The site on the SnoaL-like domain protein from Vibrio posed a mixed chemical problem. Across its helices and loops, acidic and other polar groups lay beside nonpolar side chains, so a binder had to cover greasy surface without depriving polar atoms of hydrogen-bond partners. Every structure and outcome reported here was a computational prediction, not an experimental measurement.

Target sequence: MTTYRNFVRTLYNAVDAKDTQALAELLHPDVSFVFSNSDPVKGIDSVLAINAQFFTTIHSMSHSFYGIYEDGDDLMCDGQVSYIRLDGTPHKANFATVLRLQDGLIREYRIYADLSGL

Starting nanobody (VHH): QVQLVESGGALVQPGGSLRLSCAASGRAISNLMTRWYRQAPGKEREWVAYIYARYGRTLYEDSVKGRFTISRDDARNTVYLQMNSLKPEDTAVYYCAALDLPFLDVTPYWGQGTQVTVSS

Co-folded model of the target and the binder:
Amino acid sequence: MTTYRNFVRTLYNAVDAKDTQALAELLHPDVSFVFSNSDPVKGIDSVLAINAQFFTTIHSMSHSFYGIYEDGDDLMCDGQVSYIRLDGTPHKANFATVLRLQDGLIREYRIYADLSGL
Amino acid sequence: QVQLVESGGALVQPGGSLRLSCAASGRAISNLMTRWYRQAPGKEREWVAYIYARYGRTLYEDSVKGRFTISRDDARNTVYLQMNSLKPEDTAVYYCAALDLPFLDVTPYWGQGTQVTVSS
Repeated sequence: MTTYRNFVRTLYNAVDAKDTQALAELLHPDVSFVFSNSDPVKGIDSVLAINAQFFTTIHSMSHSFYGIYEDGDDLMCDGQVSYIRLDGTPHKANFATVLRLQDGLIREYRIYADLSGL
Repeated sequence: QVQLVESGGALVQPGGSLRLSCAASGRAISNLMTRWYRQAPGKEREWVAYIYARYGRTLYEDSVKGRFTISRDDARNTVYLQMNSLKPEDTAVYYCAALDLPFLDVTPYWGQGTQVTVSS
């Protein structure tokens, strides 16, 4: 078991718990965050803000993985996320995430998912 | 509510040293992700050094690695920036900033800044 699998699981444990403090510990100060086709959000404070805002729009979420992959400082994963909406109804989506690390911290954070039905 | 007060800025010669202090109040420094930024004349504000809240991990911008050291003293509730081998390019207003993630939104608190000038 490589340390990169533990890194990805640590990231999604923080996200599933809506734990912005734990998420902040994983981010490089110059992190770039992209969700699907959105414009990049740059800088640790802006990336934390946009993720914290998203956390307020859902009741809960749980990520599961089909796979976790690595190549040097690139980490990738794909899987399914299960949401409970604020009104209590469920929603599932497939996702893929590409991470590039610098100094053991997330420098690039790209998520690919269709949340249009959420 | 977190308040940050910087001190220690001065005029120094090239090759000299300074220690900046950032005294925090309203929150224990060990709960904060604290950082130093600087803004040189005519330039954008840029990060210099971070000290992460958990375990005190430190990170430095490339131009200051090996010359600057960030540290914190929990007993004095203060973060320091030790600046050695100072260069004219280090001339800037230095700002302390902190995030208090468990209880606040992710908007950082900022100090008022302290001027560092490196010239002969």

Numbering ran sequentially along each chain, not by an antibody scheme, and residues belong to the binder unless assigned to the target. Initially, CDR2 lay against target Glu25 and nearby loops, CDR1 reached target Ala24, Ile44 and Asp45, and CDR3 met target Gln21, Leu48 and Ala49. Each mutant was built from, and compared with, the best design so far, called the incumbent.

## Mutant 1

Serine was put in place of Tyr55, a CDR2 residue with no consistent target contact. The mutant ranked far better and became the incumbent. Ser55 hydrogen-bonded to target Glu25 through both side chain and backbone, while Arg54 gained a salt bridge to target Asp19 and a hydrogen bond and packing with target Gln21. The smaller residue probably let the loop settle around the glutamate.

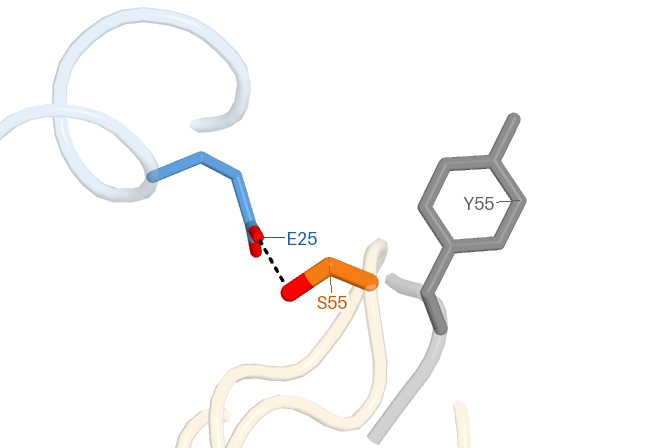
Serine (orange) in place of Tyr55 (gray), with target Glu25 (blue). The close-ups each come from a single predicted structure, whose polar contacts are dashed; the description keeps to bonds found in a majority of the models.

## Mutant 2

Glutamine was tried in place of Tyr52, which lay against target Ala24 and Glu25 and hydrogen-bonded to the backbone of target Leu27. The modelled interface deteriorated sharply. Gln52 still touched target Glu25 but bonded to that residue's backbone instead, and the Ser55 side chain lost its hydrogen bond. Glutamine apparently lacked the ring's reach and bulk.

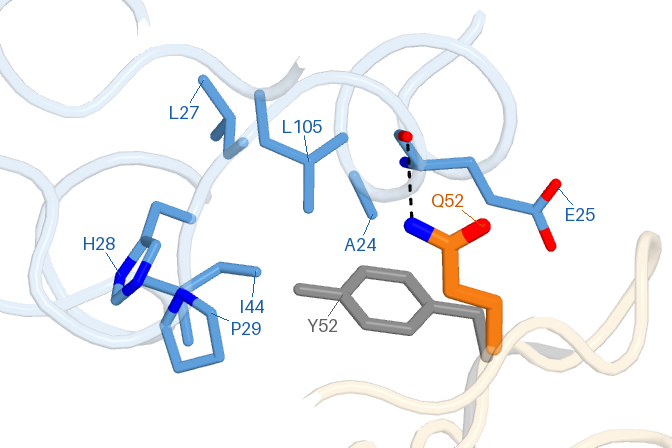
Glutamine in place of Tyr52, near target Ala24, Glu25 and Leu27.

## Mutant 3

In CDR3, serine went in place of Leu101, which touched target Gln21 and hydrogen-bonded through its backbone to target Thr20. The predicted effect was positive, and the substitution was kept. Ser101 bonded to target Thr20 and the backbone of target Gln21. Elsewhere, Tyr52, Leu104 and Val106 gained contact with target Leu105, Phe55 and Thr20, respectively, suggesting that better loop seating contributed.

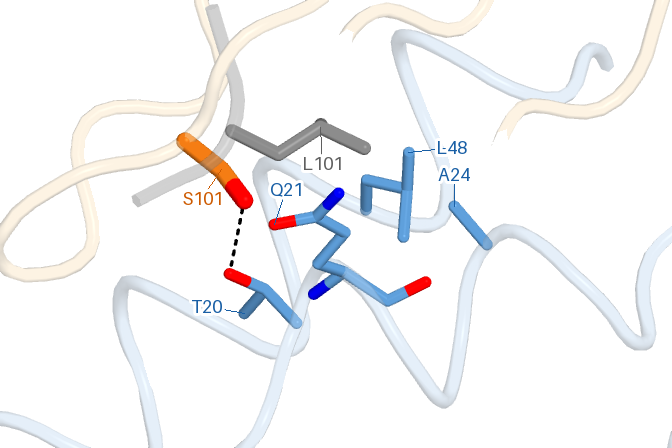
Serine in place of Leu101, near target Thr20 and Gln21.

## Mutant 4

Proline was put in place of Tyr52, which now touched target Glu25 and Leu105 while bonding to the backbone of target Leu27. This mutant scored far below the incumbent. No reliable binding arrangement emerged, so contacts could not be assigned. Proline removed the aromatic ring and hydroxyl and may also have distorted CDR2.

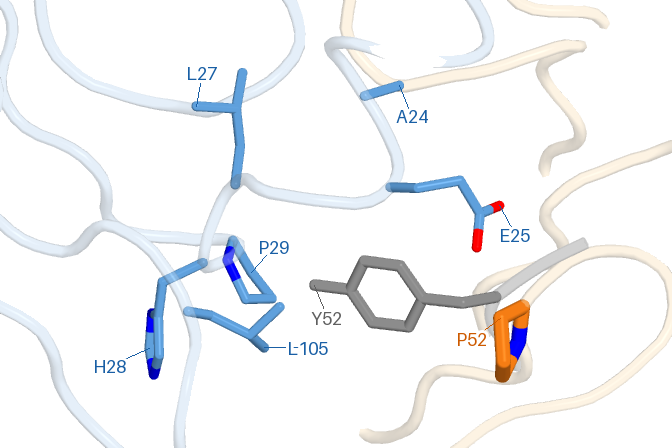
Proline in place of Tyr52, overlaid on the earlier design's pose near target Glu25, Leu27 and Leu105.

## Mutant 5

Asparagine was tested in place of Tyr52, the partner of target Glu25, Leu27 and Leu105. The predicted effect was strongly negative, and the nanobody could not be placed with confidence. A short amide was presumably unable to span the distance that tyrosine covered to the target backbone.

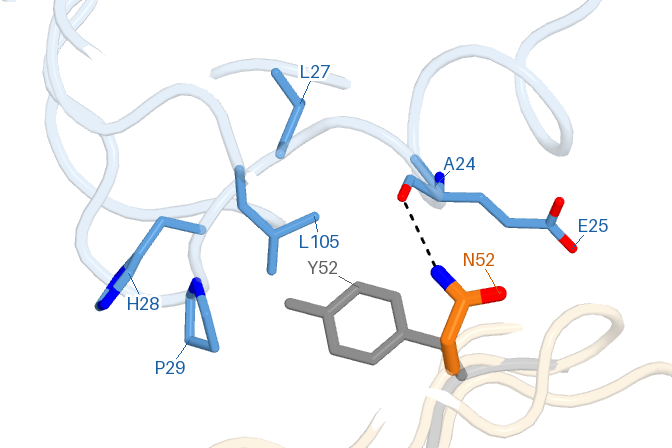
Asparagine in place of Tyr52, with target Glu25, Leu27 and Leu105.

## Mutant 6

This mutant carried proline in place of Ala53, whose backbone hydrogen-bonded to target Glu25. It ranked far worse. Pro53 only grazed the glutamate, the bond from Ser101 to target Thr20 disappeared, and Leu104 left target Phe55. Proline has no backbone amide hydrogen to offer a carboxylate, a likely cause of the decline.

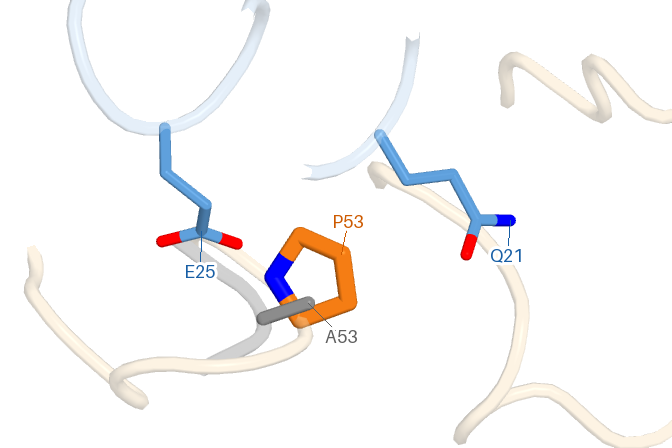
Proline in place of Ala53, near target Gln21 and Glu25.

## Mutant 7

Three substitutions came together: leucine in place of Ser101, glycine in place of Phe103 and leucine in place of Pro108. Ser101 had bonded to target Thr20 and Gln21, Phe103 had no stable partner, and Pro108 had rested on target Asp45. The mutant was predicted to bind more tightly, and all three were carried forward.

The restored Leu101 packed against target Gln21 and Leu48, with a backbone hydrogen bond to the former. The Gly103 backbone bonded to target Thr20, Leu108 scarcely met target Asp45, and Leu104 reached target Thr56, although Tyr52 and Val106 shed some packing. Glycine may have allowed a loop shape that suited leucine at 101, but no substitution could be credited alone.

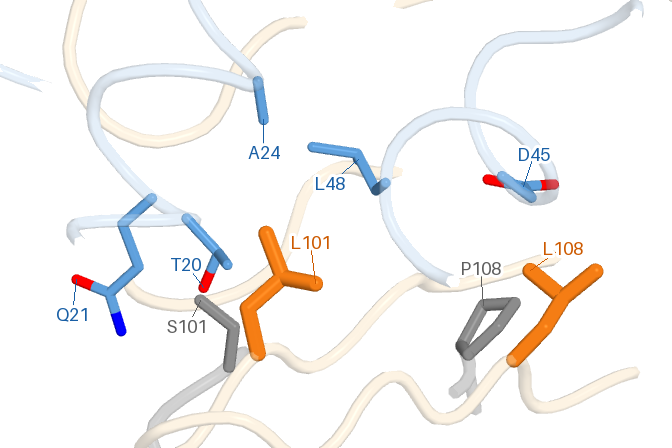
Leucines in place of Ser101 and Pro108, with target Thr20, Gln21, Asp45 and Leu48.

## Mutant 8

Isoleucine went in place of Leu104, which lay against target Phe55 and Thr56. The modelled interface deteriorated. Ile104 touched the same residues, so the contacts did not explain the result; branching nearer the backbone may have fitted less comfortably.

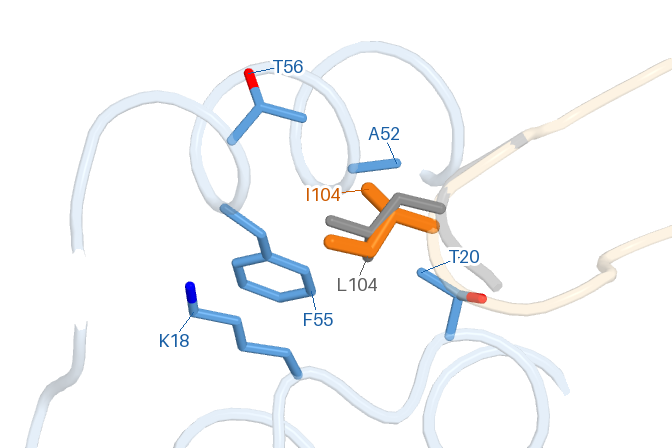
Isoleucine in place of Leu104, near target Phe55 and Thr56.

## Mutant 9

Tyrosine was put in place of Arg54, which formed a salt bridge with target Asp19 and contacted target Gln21, Ala22 and Glu25. The ranking was essentially unchanged, and the incumbent stayed. Tyr54 lost the salt bridge and the alanine contact but retained packing and hydrogen bonds with target Gln21 and Glu25, suggesting that the charge was dispensable.

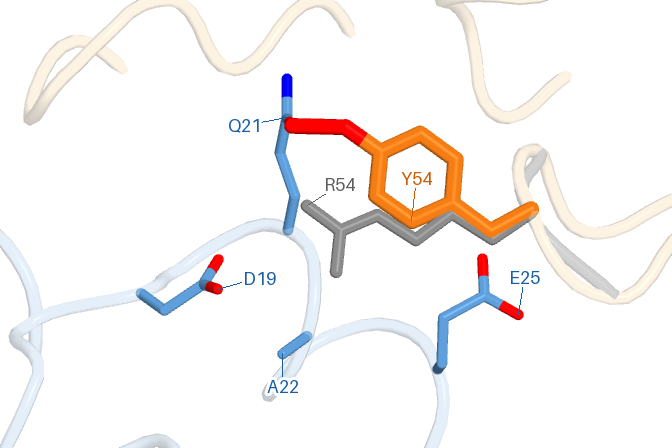
Tyrosine in place of Arg54, with target Asp19, Gln21, Ala22 and Glu25.

## Mutant 10

Glycine was tried in place of Arg57, which bonded to the backbone of target Asp103 and leaned on target Leu105. The predicted effect was neutral, and arginine was retained. Gly57 made no lasting contact, while Tyr52 regained target Leu105, perhaps compensating.

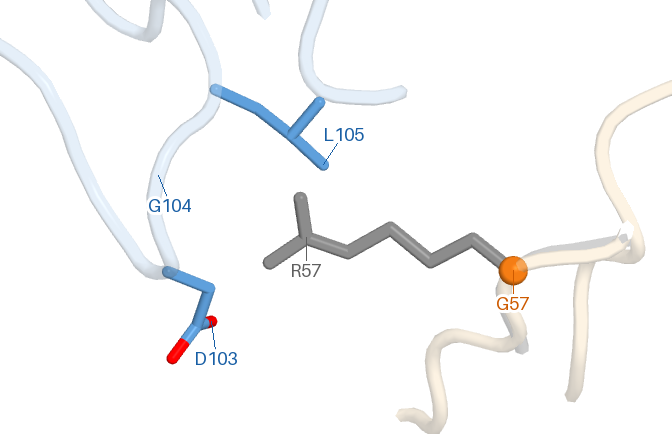
Glycine in place of Arg57, with target Asp103 and Leu105.

## Mutant 11

In CDR1, proline went in place of Ala28, which had no regular partner on the target. The mutant scored about level with the incumbent and was not adopted. Pro28 likewise stayed clear of the target, which probably explained the tolerance.

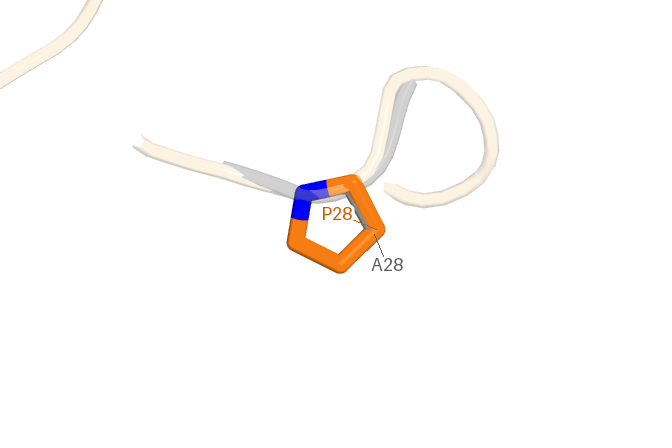
Proline in place of Ala28, with no target residue near enough to draw.

## Mutant 12

Glutamine was put in place of Arg57, the partner of target Asp103 and Leu105. Predicted binding was much the same, so the incumbent stood. Gln57 reproduced both interactions and Tyr52 picked up target Leu105; a positive charge seemed unnecessary here.

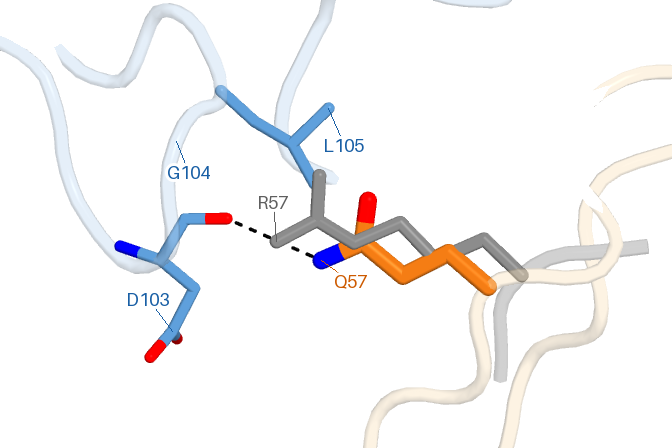
Glutamine in place of Arg57, near target Asp103 and Leu105.

## Mutant 13

This mutant combined isoleucine in place of Leu99, serine in place of Gly103 and isoleucine in place of Leu104. Leu99 had touched target Asp45, Gly103 had bonded to target Thr20, and Leu104 had covered target Phe55 and Thr56. It was predicted to bind more weakly.

Ile99 kept its contact, but Ser103 lost the hydrogen bond and Ile104 traded target Phe55 for target Ala52. Leu101 also lost its backbone bond and its packing with target Leu48. CDR3 had probably shifted, although Ile104 was unfavorable alone and the other substitutions' shares remained unknown.

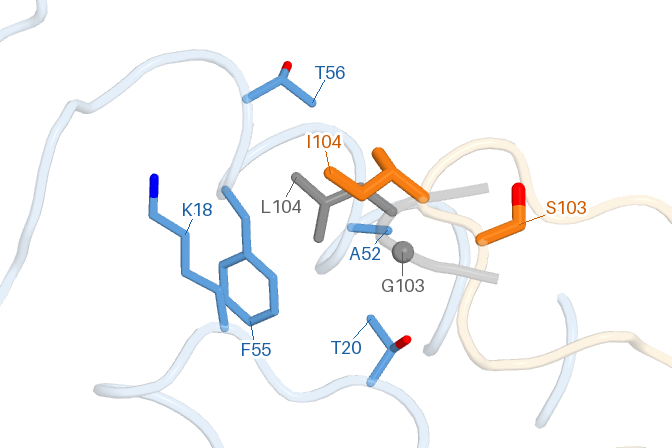
Isoleucine in place of Leu104 and serine in place of Gly103, with target Thr20, Ala52, Phe55 and Thr56.

## Mutant 14

Glutamine was tested in place of Tyr52 in the current incumbent, where the tyrosine touched target Glu25 and bonded to the backbone of target Leu27. The mutant ranked far worse. The hydrogen bond again moved to the backbone of target Glu25, and Met33 and Tyr50 both lost target Ile44. A new salt bridge from Lys65 to target Asp103 evidently did not offset the missing ring.

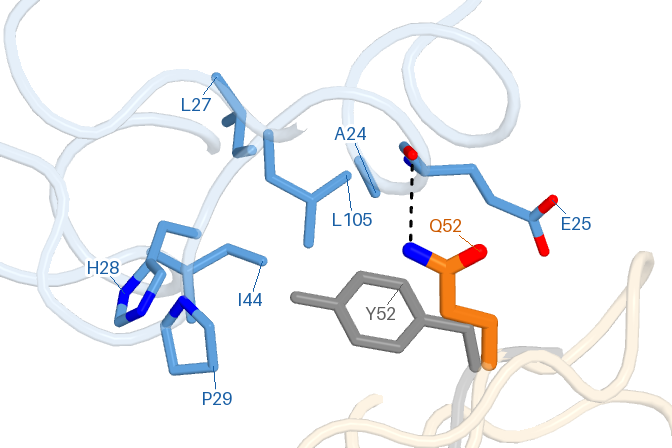
Glutamine in place of Tyr52, with target Glu25, Leu27 and Ile44.

## Mutant 15

Aspartate in place of Arg35 was combined with proline in place of Leu59 and glutamine in place of Leu104. Arg35 had paired with target Asp45, Leu59 had nestled among target His28, Pro29, Asp103 and Leu105, and Leu104 had met target Phe55 and Thr56. The modelled interface deteriorated greatly.

Asp35 had no stable partner, Pro59 kept only target Pro29, and Gln104 moved to target Lys18. Lost nonpolar packing and repulsion between carboxylates were both plausible causes, but could not be separated.

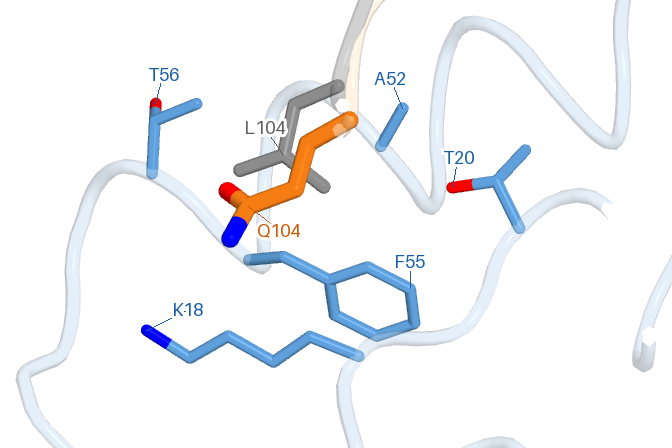
Glutamine in place of Leu104, with target Lys18, Phe55 and Thr56.

## Mutant 16

Serine went in place of Arg35, the salt-bridge partner of target Asp45. The mutant ranked about equally and was not carried forward. Ser35 did not engage the target, while Leu104 added target Ala52. The bridge apparently contributed little, so its loss alone was unlikely to explain the preceding result.

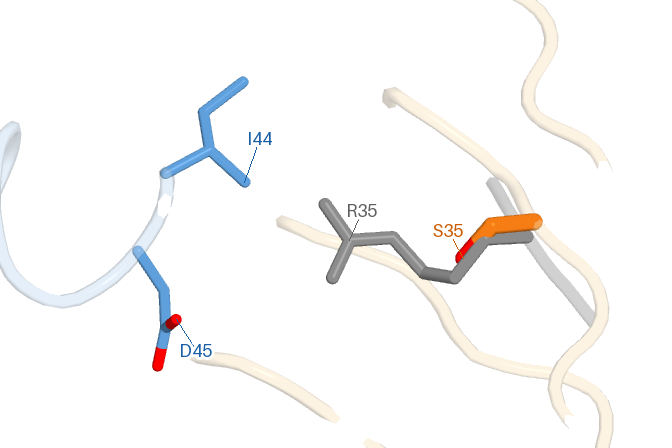
Serine in place of Arg35, with target Ile44 and Asp45.

## Mutant 17

Proline was put in place of Val106, which sat against target Leu48 and Ala49. The predicted effect was negative. Pro106 touched target Ala52 instead, and Leu101 also lost target Leu48, suggesting that the constrained loop covered this nonpolar helix face less well.

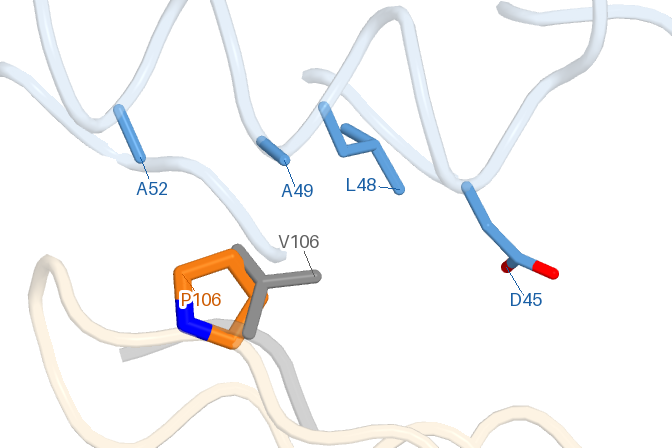
Proline in place of Val106, near target Leu48, Ala49 and Ala52.

## Mutant 18

Histidine was tried in place of Arg57, which contacted target Asp103 and Leu105. The ranking hardly moved, and the incumbent remained. His57 merely brushed those residues, while Tyr52 again gained target Leu105. As with glycine and glutamine, the position appeared permissive.

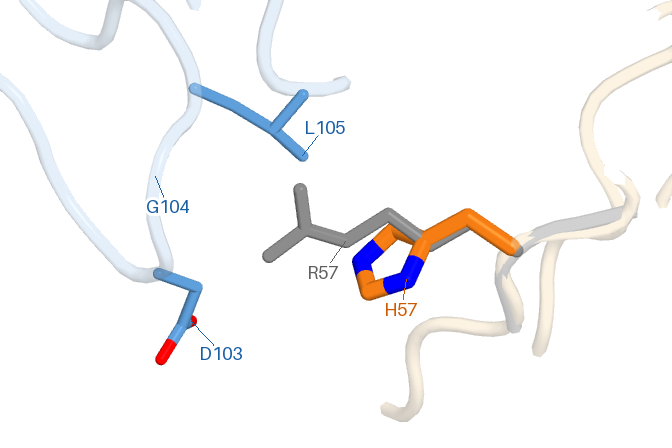
Histidine in place of Arg57, near target Asp103 and Leu105.

## Mutant 19

This mutant had glutamine in place of Tyr50, isoleucine in place of Ser55 and glycine in place of Leu59. Tyr50 had lain on target Pro29 and Ile44, Ser55 had bonded to target Glu25, and Leu59 had touched target His28, Pro29, Asp103 and Leu105. It scored far below the incumbent and yielded no trustworthy placement. Removing a hydroxyl partner for the glutamate along with substantial packing surface probably undermined CDR2, though individual effects were unresolved.

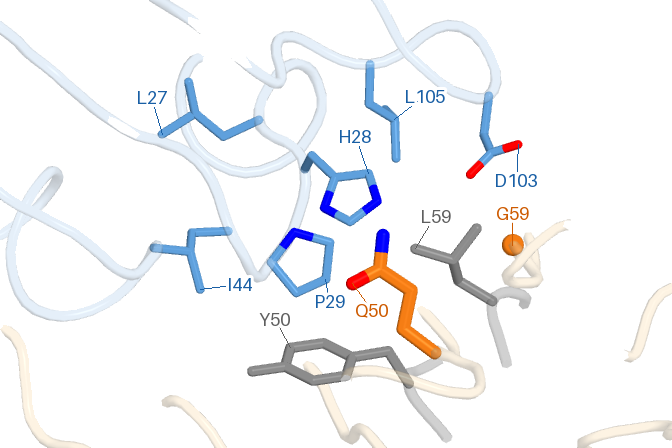
Glycine in place of Leu59 and glutamine in place of Tyr50, with target His28, Pro29, Ile44 and Leu105.

## The resulting design

The best design overall was mutant 7, which ranked far better than the start and had a confidently predicted interface. It differed from the start by serine in place of Tyr55, glycine in place of Phe103 and leucine in place of Pro108.

Final sequence: QVQLVESGGALVQPGGSLRLSCAASGRAISNLMTRWYRQAPGKEREWVAYIYARSGRTLYEDSVKGRFTISRDDARNTVYLQMNSLKPEDTAVYYCAALDLPGLDVTLYWGQGTQVTVSS

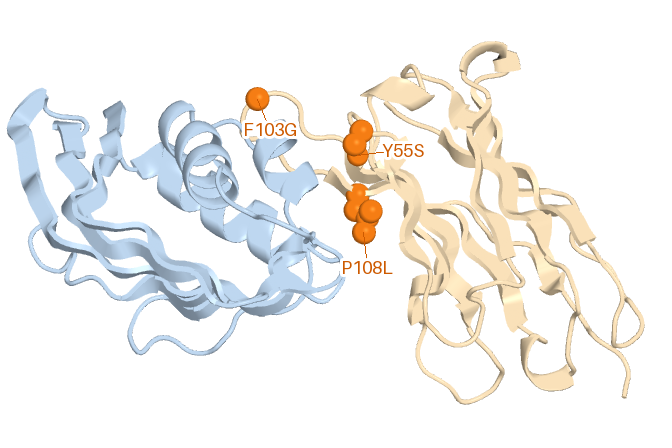
The final complex, with the target pale blue, the binder pale orange and side chains differing from the start as orange spheres.

The predictions favored a CDR2 that surrounded target Glu25 with hydrogen-bond donors, including a free backbone amide at binder position 53 and a small hydroxyl side chain at 55. They strongly favored tyrosine at 52, which combined packing with reach to the backbone of target Leu27. Tyr50 and Leu59 supplied neighboring packing, although they were changed only in combinations.

In CDR3, the preferred arrangement had leucine at 104 against target Phe55 and Thr56, valine at 106 against target Leu48 and Ala49, and leucine at 101 alongside Gly103 and Leu108; serine had served better at 101 in the earlier loop. Despite the acidic surface, the arginines at 35, 54 and 57 were individually replaceable. The predictions disfavored amide side chains at 52, isoleucine at 104, and proline at 52, 53 or 106.